# Fitting a nanobody to a WYL domain protein

The surface this nanobody covers is a patch of strands and loops on a WYL domain-containing protein from Chryseolinea. It mixes aromatic rings and prolines with charged side chains.

Target sequence: MPLPDYDAGVITKQLYDAAQSKRVCSIQLFKETGSRVVHPYGVCRTKQNKIVIVCWQEYGYSAKSTGPGYRNLMLVECSSVKVLPRPFFVRNDFDPADPLYAEWVFHI

Starting nanobody: QVQLVESGGGLVQPRGSLRLSCAASGFIDDFYVFSWYRQAPGKEREMVSTIILKSGTTNYSDSVKGRFTISRDNAKNTVYLHMNSLKPEDTAVYYCNAENEDDSPWGQGTQVTVSS

Predicted structure:
Amino acid sequence: MPLPDYDAGVITKQLYDAAQSKRVCSIQLFKETGSRVVHPYGVCRTKQNKIVIVCWQEYGYSAKSTGPGYRNLMLVECSSVKVLPRPFFVRNDFDPADPLYAEWVFHI
Amino acid sequence: QVQLVESGGGLVQPRGSLRLSCAASGFIDDFYVFSWYRQAPGKEREMVSTIILKSGTTNYSDSVKGRFTISRDNAKNTVYLHMNSLKPEDTAVYYCNAENEDDSPWGQGTQVTVSS
């Protein structure tokens, strides 16, 4: 299965490793002026055929100035991931069976 | 340059309570998350609780959920761990940690011993 973008395979691998080890990540999107600090939950193709990073954001950039919560970040917009040494606790309200998620590349 | 100092540890009987403090020497609002960790003899250091300072969102490991509470004092540069219903399994050195994009300082730790 070919990967779609120039850094997408590397970014997906970093997120997979961080999700498996339950490590917090700093994610930078191309058009944003700051990074997002998130708990990586997975990478998924949505029913609208978009590839998203599914994560829980604890801090950082937010276009809508919302508090912490789940995010679907466009993988194609991600310029870098930095895996941080700090662990996170997996939330019990994560629903990987939600119909929004058409096909998982991986999930936690 | 922020220094963290834990205090409040000690010897306590089972089902007892302790309050640990983590005092910061600098401006606490430069950090976005505080965490408590513990390390028992012969075991890996494990995260016990976190608080995201801006939102007040807290989280706990399953082993302490319902017994421990993390909080901050808005008037002081201090984060607390309120420990109730203590068990011998909670015996460990407890460390606090703060984090921002640039820095992740640690305290030196405070010993908690729950008698068996």
């Amino acid at each position: 299965m070919p990967l779609p973008d120039y850094d997408a395979g590397v970014i997906t691998k970093q997120l997979y490793d961080a999700a498996q080890s339950k490590r917090v990540c700093s994610i930078q999107l191309f058009k944003e002026t700051g990074s997002r600090v998130v708990h990586p939950y997975g990478v998924c193709r949505t029913k609208q055929n978009k590839i998203v990073i599914v994560c829980w954001q604890e801090y950082g950039y937010s276009a809508k100035s919302t508090g912490p919560g789940y995010r679907n970040l466009m993988l194609v917009e991600c310029s870098s991931v930095k895996v941080l040494p700090r662990p996170f606790f997996v939330r019990n309200d994560f629903d990987p069976a939600d119909p929004l998620y058409a096909e998982w590349v991986f999930h936690i | 340059q922020v220094q963290l100092v834990e205090s409040g540890g000690g010897l306590v009987q089972p089902r007892g309570s302790l309050r640990l403090s983590c005092a910061a020497s600098g401006f606490i609002d430069d950090f976005y998350v505080f965490s408590w960790y513990r390390q028992a003899p012969g075991k890996e250091r494990e995260m016990v609780s976190t608080i995201i300072l801006k939102s007040g969102t807290t989280n706990y490991s399953d082993s302490v959920k319902g017994r421990f509470t993390i909080s901050r004092d808005n008037a002081k540069n201090t984060v607390y761990l309120h420990m109730n219903s203590l068990k011998p399994e909670d015996t460990a050195v407890y460390y606090c940690n703060a984090e921002n994009e640039d820095d992740s300082p640690w305290g030196q730790g405070t010993q908690v011993t729950v008698s068996s």

The target's strands contribute Trp56, Glu58 and Tyr59, while its loops supply Pro68, Leu84 and the stretch from Arg86 to Phe89. Numbering runs sequentially along each chain, with no antibody scheme applied.

Every structure and binding effect here comes from computer prediction, not laboratory measurement. A script picks the mutations, and each mutant is built from and compared with the best design so far, the incumbent. CDR1, CDR2 and CDR3 are the nanobody's binding loops.

## 1. I52V and T57I

In the binder's CDR2, Ile52 rests against target Trp56, Glu58 and Pro68, and Thr57 meets the same tryptophan. Do I52V and T57I reduce the binder's hold?

Prediction: No, the hold is about the same, and the starting design stays. Val52 keeps only target Glu58, Ile57 meets Pro68, and binder Val33 gains target Arg86. The gains may offset the losses.

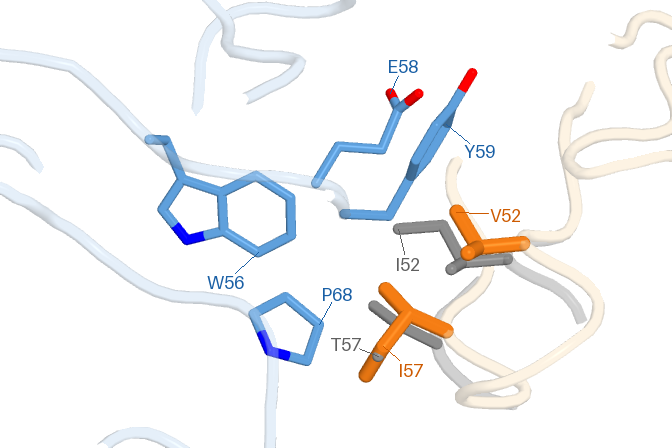
I52V and T57I, with old side chains in gray, new ones in orange, and target Trp56, Glu58, Tyr59 and Pro68 in blue. Each close-up shows one of several predicted models, with close polar atoms joined by dashes; the text goes by what most predictions agree on, which may be fewer bonds.

## 2. T57Y, N59W and E99Y

Binder Thr57 and Asn59 touch target Trp56 and Phe89 respectively, while CDR3's Glu99 forms a salt bridge with target Arg86. Do T57Y, N59W and E99Y improve binding?

Prediction: No, this is a regression, and the mutant cannot be placed reliably. Added bulk and the lost charge pair are both plausible causes.

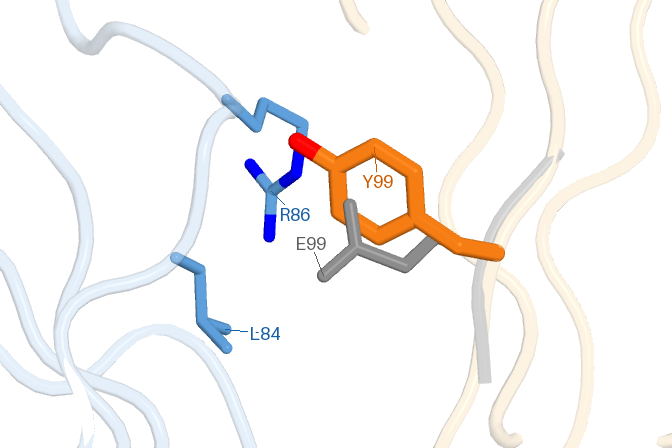
E99Y near target Leu84 and Arg86, overlaid on the incumbent's pose.

## 3. Y32F, S55Q and E99Y

CDR1's Tyr32 lies against target Tyr59, CDR2's Ser55 touches target Pro68, and binder Glu99 pairs with target Arg86. Is binding better or worse with Y32F, S55Q and E99Y?

Prediction: Worse; binding drops, and the geometry is uncertain. Tyrosine again removes the salt bridge, though the other mutations may share the blame.

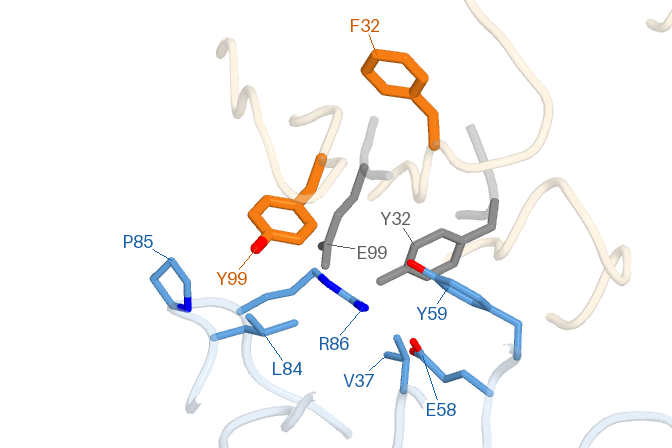
E99Y and Y32F with target Tyr59, Leu84 and Arg86.

## 4. I52F, E99D and E101Y

Binder Ile52 sits by target Trp56, Glu58 and Pro68. In CDR3, Glu99 pairs with target Arg86 and Glu101 hydrogen-bonds to target Ser35. Is the I52F, E99D, E101Y mutant worse than the incumbent?

Prediction: Yes, worse, with no dependable pose. Phenylalanine may crowd its neighbors, and aspartate, though still negative, may be too short to pair well.

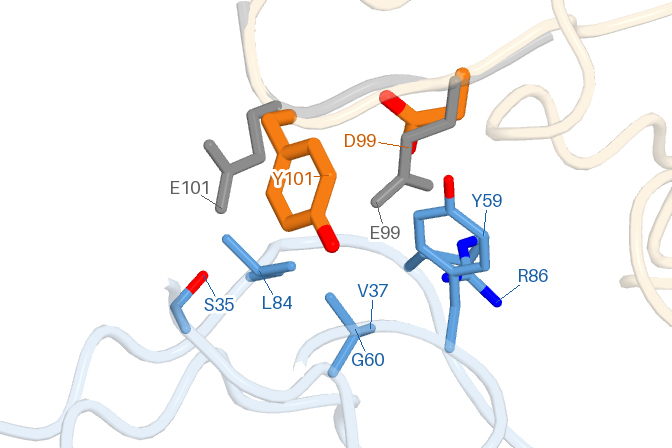
E99D and E101Y near target Ser35 and Arg86, overlaid on the incumbent's pose.

## 5. T57V and E99W

Binder Thr57 touches target Trp56, and binder Glu99 pairs with target Arg86. Do T57V and E99W, both toward more hydrophobic side chains, loosen the hold?

Prediction: No, the hold becomes firmer, and this mutant is the new incumbent. Val57 stays against target Trp56, while Trp99 spreads over target Val37, Leu84 and Arg86. Broader nonpolar contact may repay the lost salt bridge here, but either mutation could drive the gain.

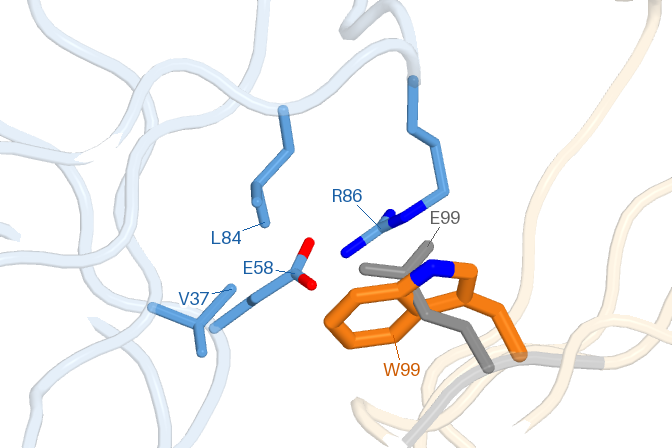
E99W with target Val37, Leu84 and Arg86.

## 6. Y32K

Binder Tyr32 leans on target Tyr59. Does Y32K, trading a ring for a flexible, positive side chain, represent an improvement?

Prediction: Yes, an improvement, and Lys32 is carried forward. It still touches target Tyr59, while binder Trp99 exchanges target Val37 for Pro85. Lysine can lie along an aromatic ring, and its charge may suit the region around target Glu58, though no salt bridge appears.

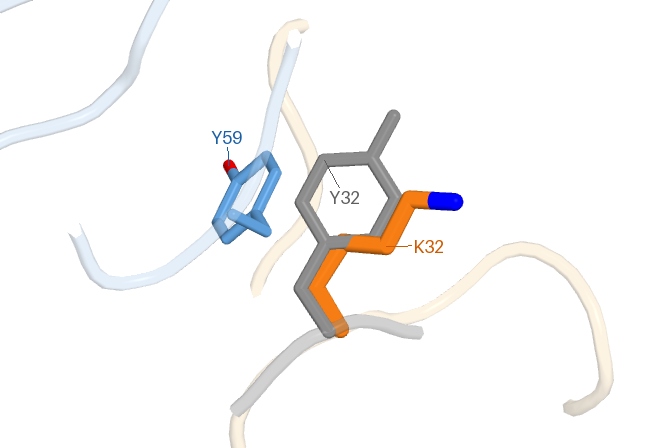
Y32K beside target Tyr59.

## 7. V33I, I52Y and N59F

Binder Val33 touches target Tyr59, Ile52 covers target Trp56, Glu58 and Pro68, and Asn59 meets target Phe89. Does the V33I, I52Y, N59F mutant bind better or worse than the incumbent?

Prediction: Far worse; binding drops sharply, and no convincing arrangement emerges. All three side chains grow, so crowding is a reasonable guess.

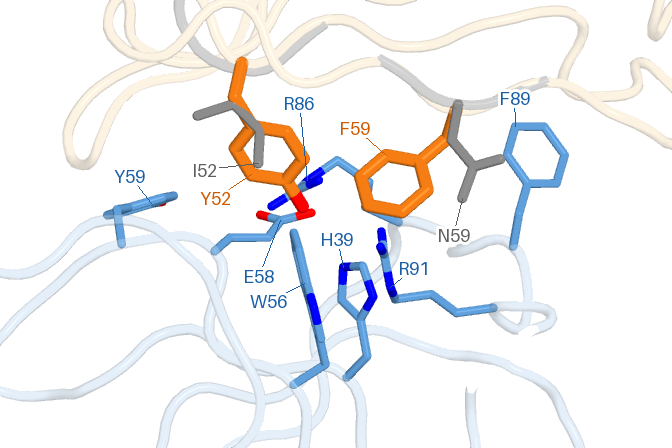
I52Y and N59F near target Trp56, Glu58 and Phe89, overlaid on the incumbent's pose.

## 8. W99E and E101G

Binder Trp99 covers target Leu84, Pro85 and Arg86 and hydrogen-bonds to Tyr59, which binder Glu101 now touches too. Is the W99E, E101G mutant worse than the incumbent?

Prediction: Yes, far worse. Glu99 regains the salt bridge to target Arg86, and both it and the Gly101 backbone hydrogen-bond to target Tyr59. However, contact with target Leu84 and Pro85 disappears, and Glu99 sits near the like charge of target Glu58. Those costs may dominate in this setting.

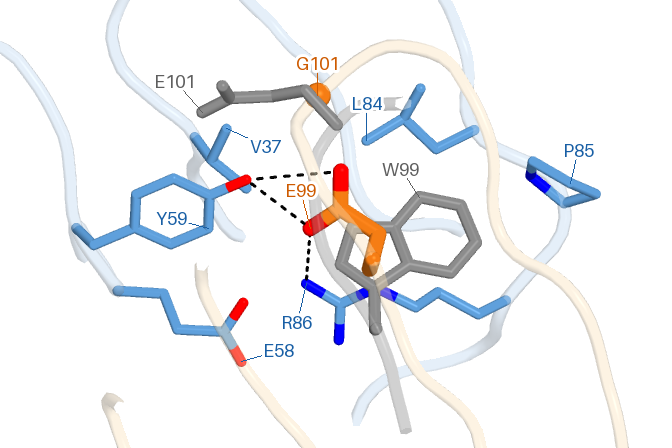
W99E and E101G with target Glu58, Tyr59 and Arg86.

## 9. W99E

Binder Trp99 links target Tyr59 with the loop from Leu84 to Arg86. Does W99E alone reduce the hold?

Prediction: Yes, the hold is greatly reduced, and the binder's placement is unclear. This incumbent apparently depends on the tryptophan's broad contact, even with its Glu101 intact.

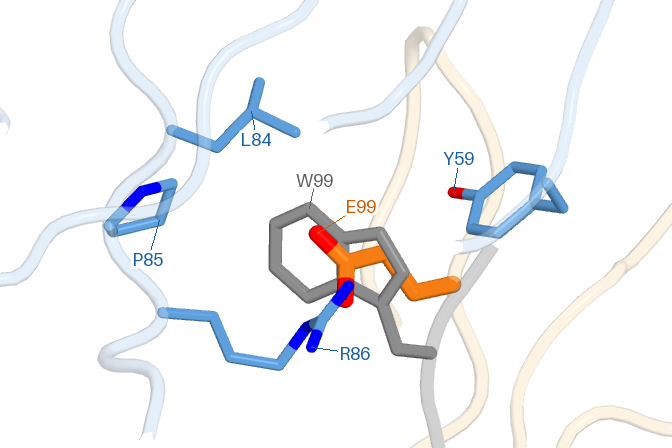
W99E with target Tyr59, Leu84, Pro85 and Arg86.

## 10. K32Q and E101W

Binder Lys32 and Glu101 both touch target Tyr59. Do K32Q and E101W improve binding?

Prediction: No, they bring a large regression and no trustworthy pose. Glutamine gives up a possibly useful charge, and another tryptophan may not fit beside target Tyr59.

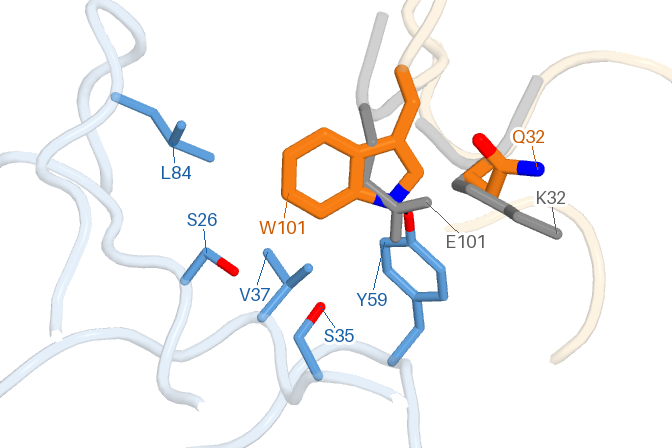
E101W and K32Q with target Ser35, Val37 and Tyr59.

## 11. I52Q, S55Y and E101K

Binder Ile52 contacts target Trp56, Glu58 and Pro68, Ser55 shares that proline, and Glu101 meets target Tyr59. Is binding better or worse with I52Q, S55Y and E101K?

Prediction: Much worse, and the interface is unresolved. A polar group replacing isoleucine, a ring replacing serine and a charge reversal could each be responsible.

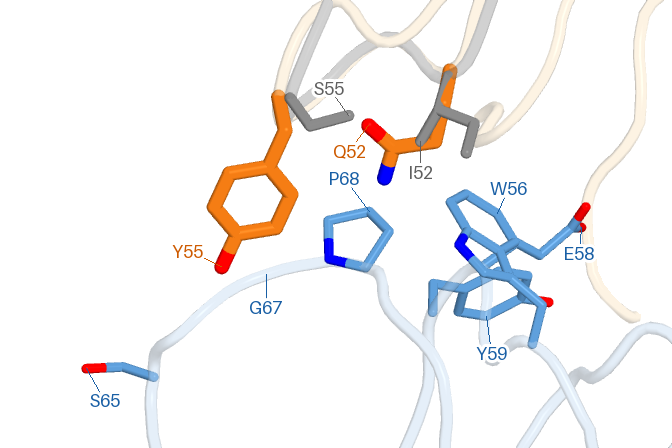
I52Q and S55Y with target Trp56, Glu58 and Pro68.

## 12. V33E

In CDR1, Val33 makes nonpolar contact with target Tyr59. Is V33E worse at binding than the incumbent?

Prediction: Yes, far worse, with no reliable placement. A carboxylate here would probably have to shed water and might be repelled by target Glu58.

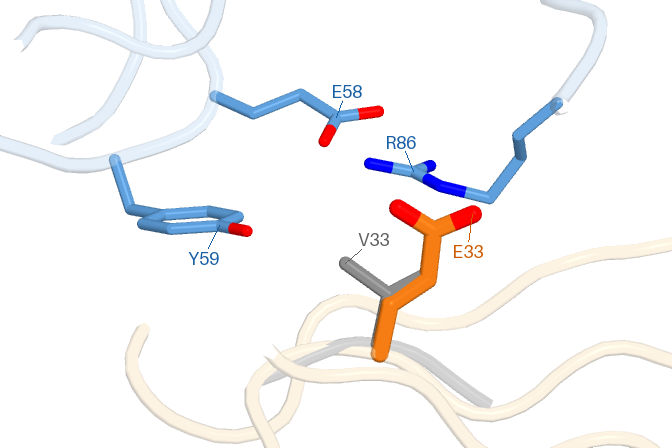
V33E near target Glu58, Tyr59 and Arg86, overlaid on the incumbent's pose.

## 13. K32Y, V57S and W99E

Binder Lys32 touches target Tyr59, Val57 touches target Trp56, and Trp99 spans target Tyr59 and Leu84 to Arg86. Do K32Y, V57S and W99E weaken the hold?

Prediction: Yes, severely, and the pose is uncertain. K32Y and W99E each undo a choice favored in a single-mutation comparison, so serine's own effect is hidden.

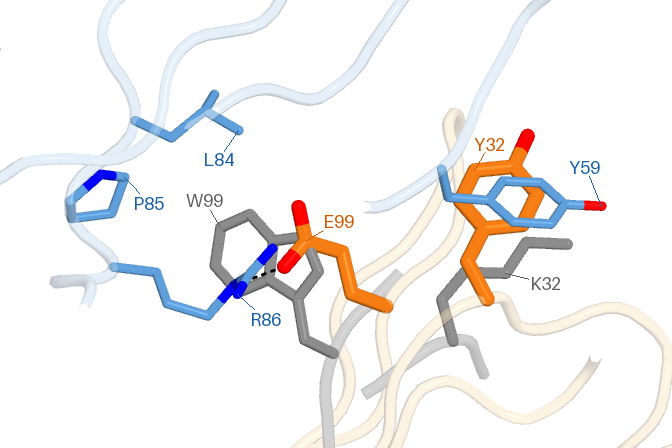
W99E and K32Y with target Tyr59, Leu84 and Arg86.

## 14. T50V, K54G and N59L

In CDR2, Thr50 grazes target Phe89, Asn59 rests against it, and Lys54 makes no lasting target contact. Do T50V, K54G and N59L represent an improvement?

Prediction: Yes, an improvement, and all three enter the incumbent. Leu59 reaches both target Trp56 and Phe89, while Val50 still only brushes Phe89 and Gly54 stays clear. A hydrophobic link between two aromatic rings is an appealing explanation, but leucine is not tested alone.

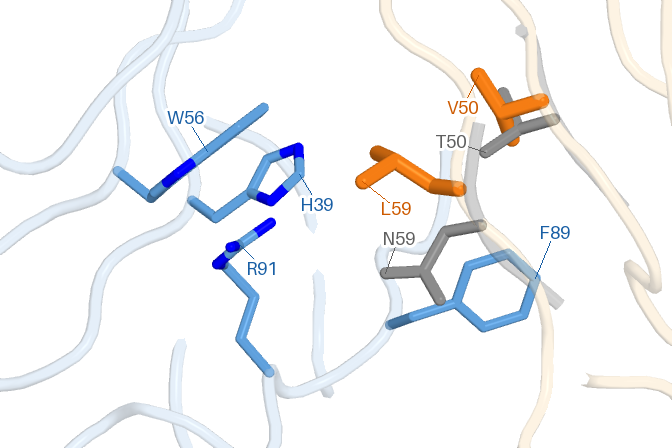
N59L and T50V with target Trp56 and Phe89.

## 15. F34V, T58S and W99E

Phe34 in CDR1 and Thr58 in CDR2 have no consistent target contact, while binder Trp99 covers target Leu84, Pro85 and Arg86. With F34V, T58S and W99E, does the nanobody bind better or worse than the incumbent?

Prediction: Better; binding improves, and this mutant becomes the incumbent. Glu99 restores the salt bridge with target Arg86, which binder Val33 now also touches. Binder Met47 loses target Phe88, and Val34 and Ser58 stay off the target.

W99E alone carries a heavy predicted penalty in mutant 9, so context matters. The accompanying mutations, or those inherited from mutant 14, may reposition the loops to suit glutamate.

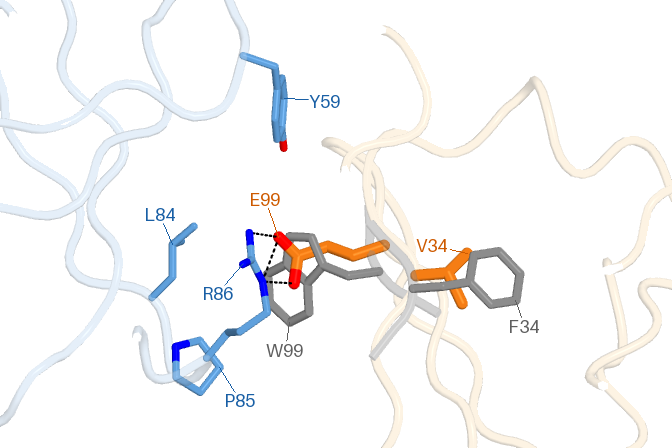
W99E and F34V with target Tyr59, Leu84 and Arg86.

## 16. V50I, S55G and L59I

Binder Val50 skims target Arg86 and Phe89, Ser55 touches target Pro68, and Leu59 links target Trp56 and Phe89. Is the V50I, S55G, L59I mutant worse than the incumbent?

Prediction: Yes, far worse, and no clear pose remains. These modest changes suggest a fit sensitive to side-chain shape, or a loop made too flexible by adjacent glycines.

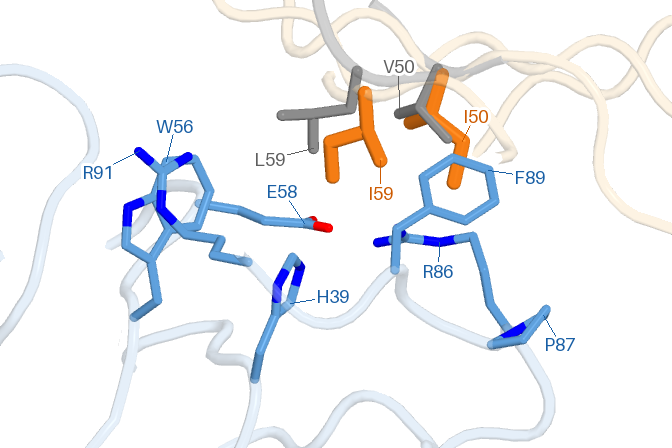
L59I and V50I near target Trp56, Arg86 and Phe89, overlaid on the incumbent's pose.

## 17. K32V, I52R and V57W

Binder Lys32 meets target Tyr59, Ile52 covers target Trp56, Glu58 and Pro68, and Val57 now rests on that proline. Do K32V, I52R and V57W reduce the hold?

Prediction: Yes, drastically, and the complex is poorly defined. Arginine could in principle pair with target Glu58, but two large side chains may overfill this space.

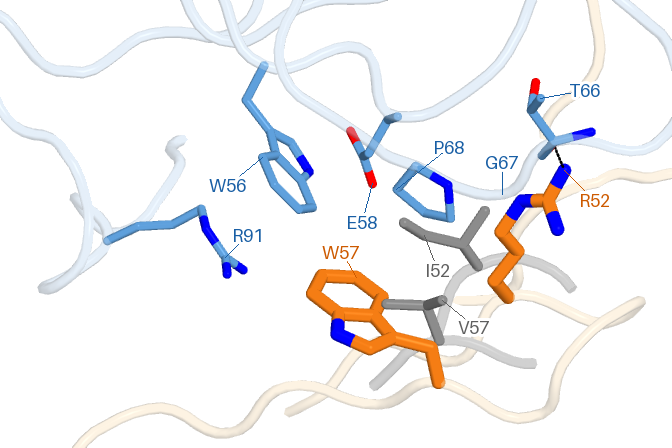
I52R and V57W with target Trp56, Glu58 and Pro68.

## 18. K32M and V33I

Binder Lys32 and Val33 both touch target Tyr59, and the valine also meets target Arg86. Do K32M and V33I improve binding?

Prediction: No, this is a regression. Met32 and Ile33 keep the same partners, so the contacts do not explain it. Lost charge or extra bulk may matter.

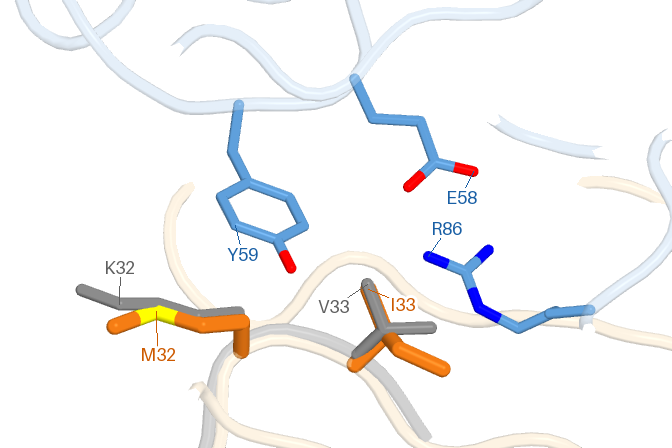
V33I and K32M with target Glu58, Tyr59 and Arg86.

## 19. S35W

The binder's own Ser35, in CDR1, lightly brushes target Arg86. Does S35W bind better or worse than the incumbent?

Prediction: Far worse, with no credible placement, so the incumbent stands. The space around this small serine is probably too tight for tryptophan.

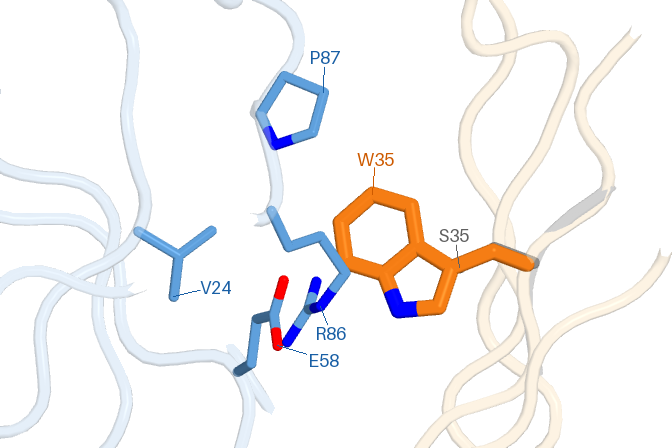
S35W near target Glu58, Arg86 and Pro87, overlaid on the incumbent's pose.

## The best design

Mutant 15 is the overall best, with a confidently modelled interface and far better predicted binding than the start. It carries Y32K, F34V, T50V, K54G, T57V, T58S and N59L, with position 99 back at glutamate.

Final nanobody: QVQLVESGGGLVQPRGSLRLSCAASGFIDDFKVVSWYRQAPGKEREMVSVIILGSGVSLYSDSVKGRFTISRDNAKNTVYLHMNSLKPEDTAVYYCNAENEDDSPWGQGTQVTVSS

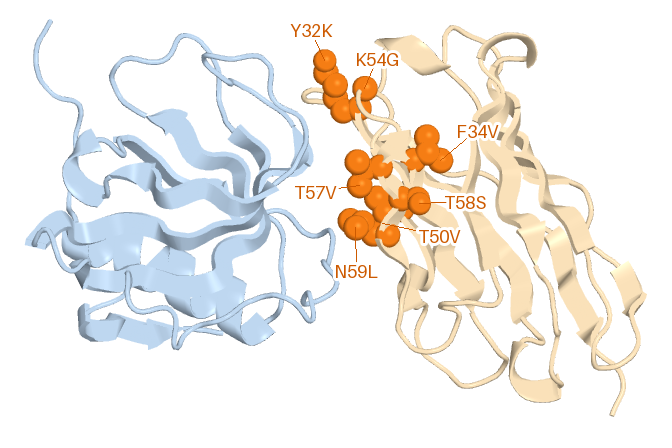
The final complex, with the target pale blue, the binder pale orange and side chains that differ from the start as orange spheres.

## What this target wants

Around target Trp56, Pro68 and Phe89, the predictions favor medium-sized aliphatic side chains: binder Ile52, Val57 and Leu59, with a small Ser55 alongside. Framework Met47 and Ser61 add cover over target Phe89. The CDR2 preferences come from combined mutations, so individual credit is uncertain.

At target Tyr59, they favor binder Lys32 over tyrosine, next to a compact, uncharged Val33. At target Arg86, binder position 99 can offer either tryptophan's broad surface or glutamate's salt bridge, depending on the surrounding sequence. The best design uses glutamate.

The predictions argue against a negative charge at binder position 33 and tryptophan at 35. Every mutant with an aromatic ring at binder position 52, 55, 57, 59 or 101 also loses predicted binding, though always alongside other changes. For all its own rings, this surface appears to prefer compact nonpolar partners and a few well-placed charges.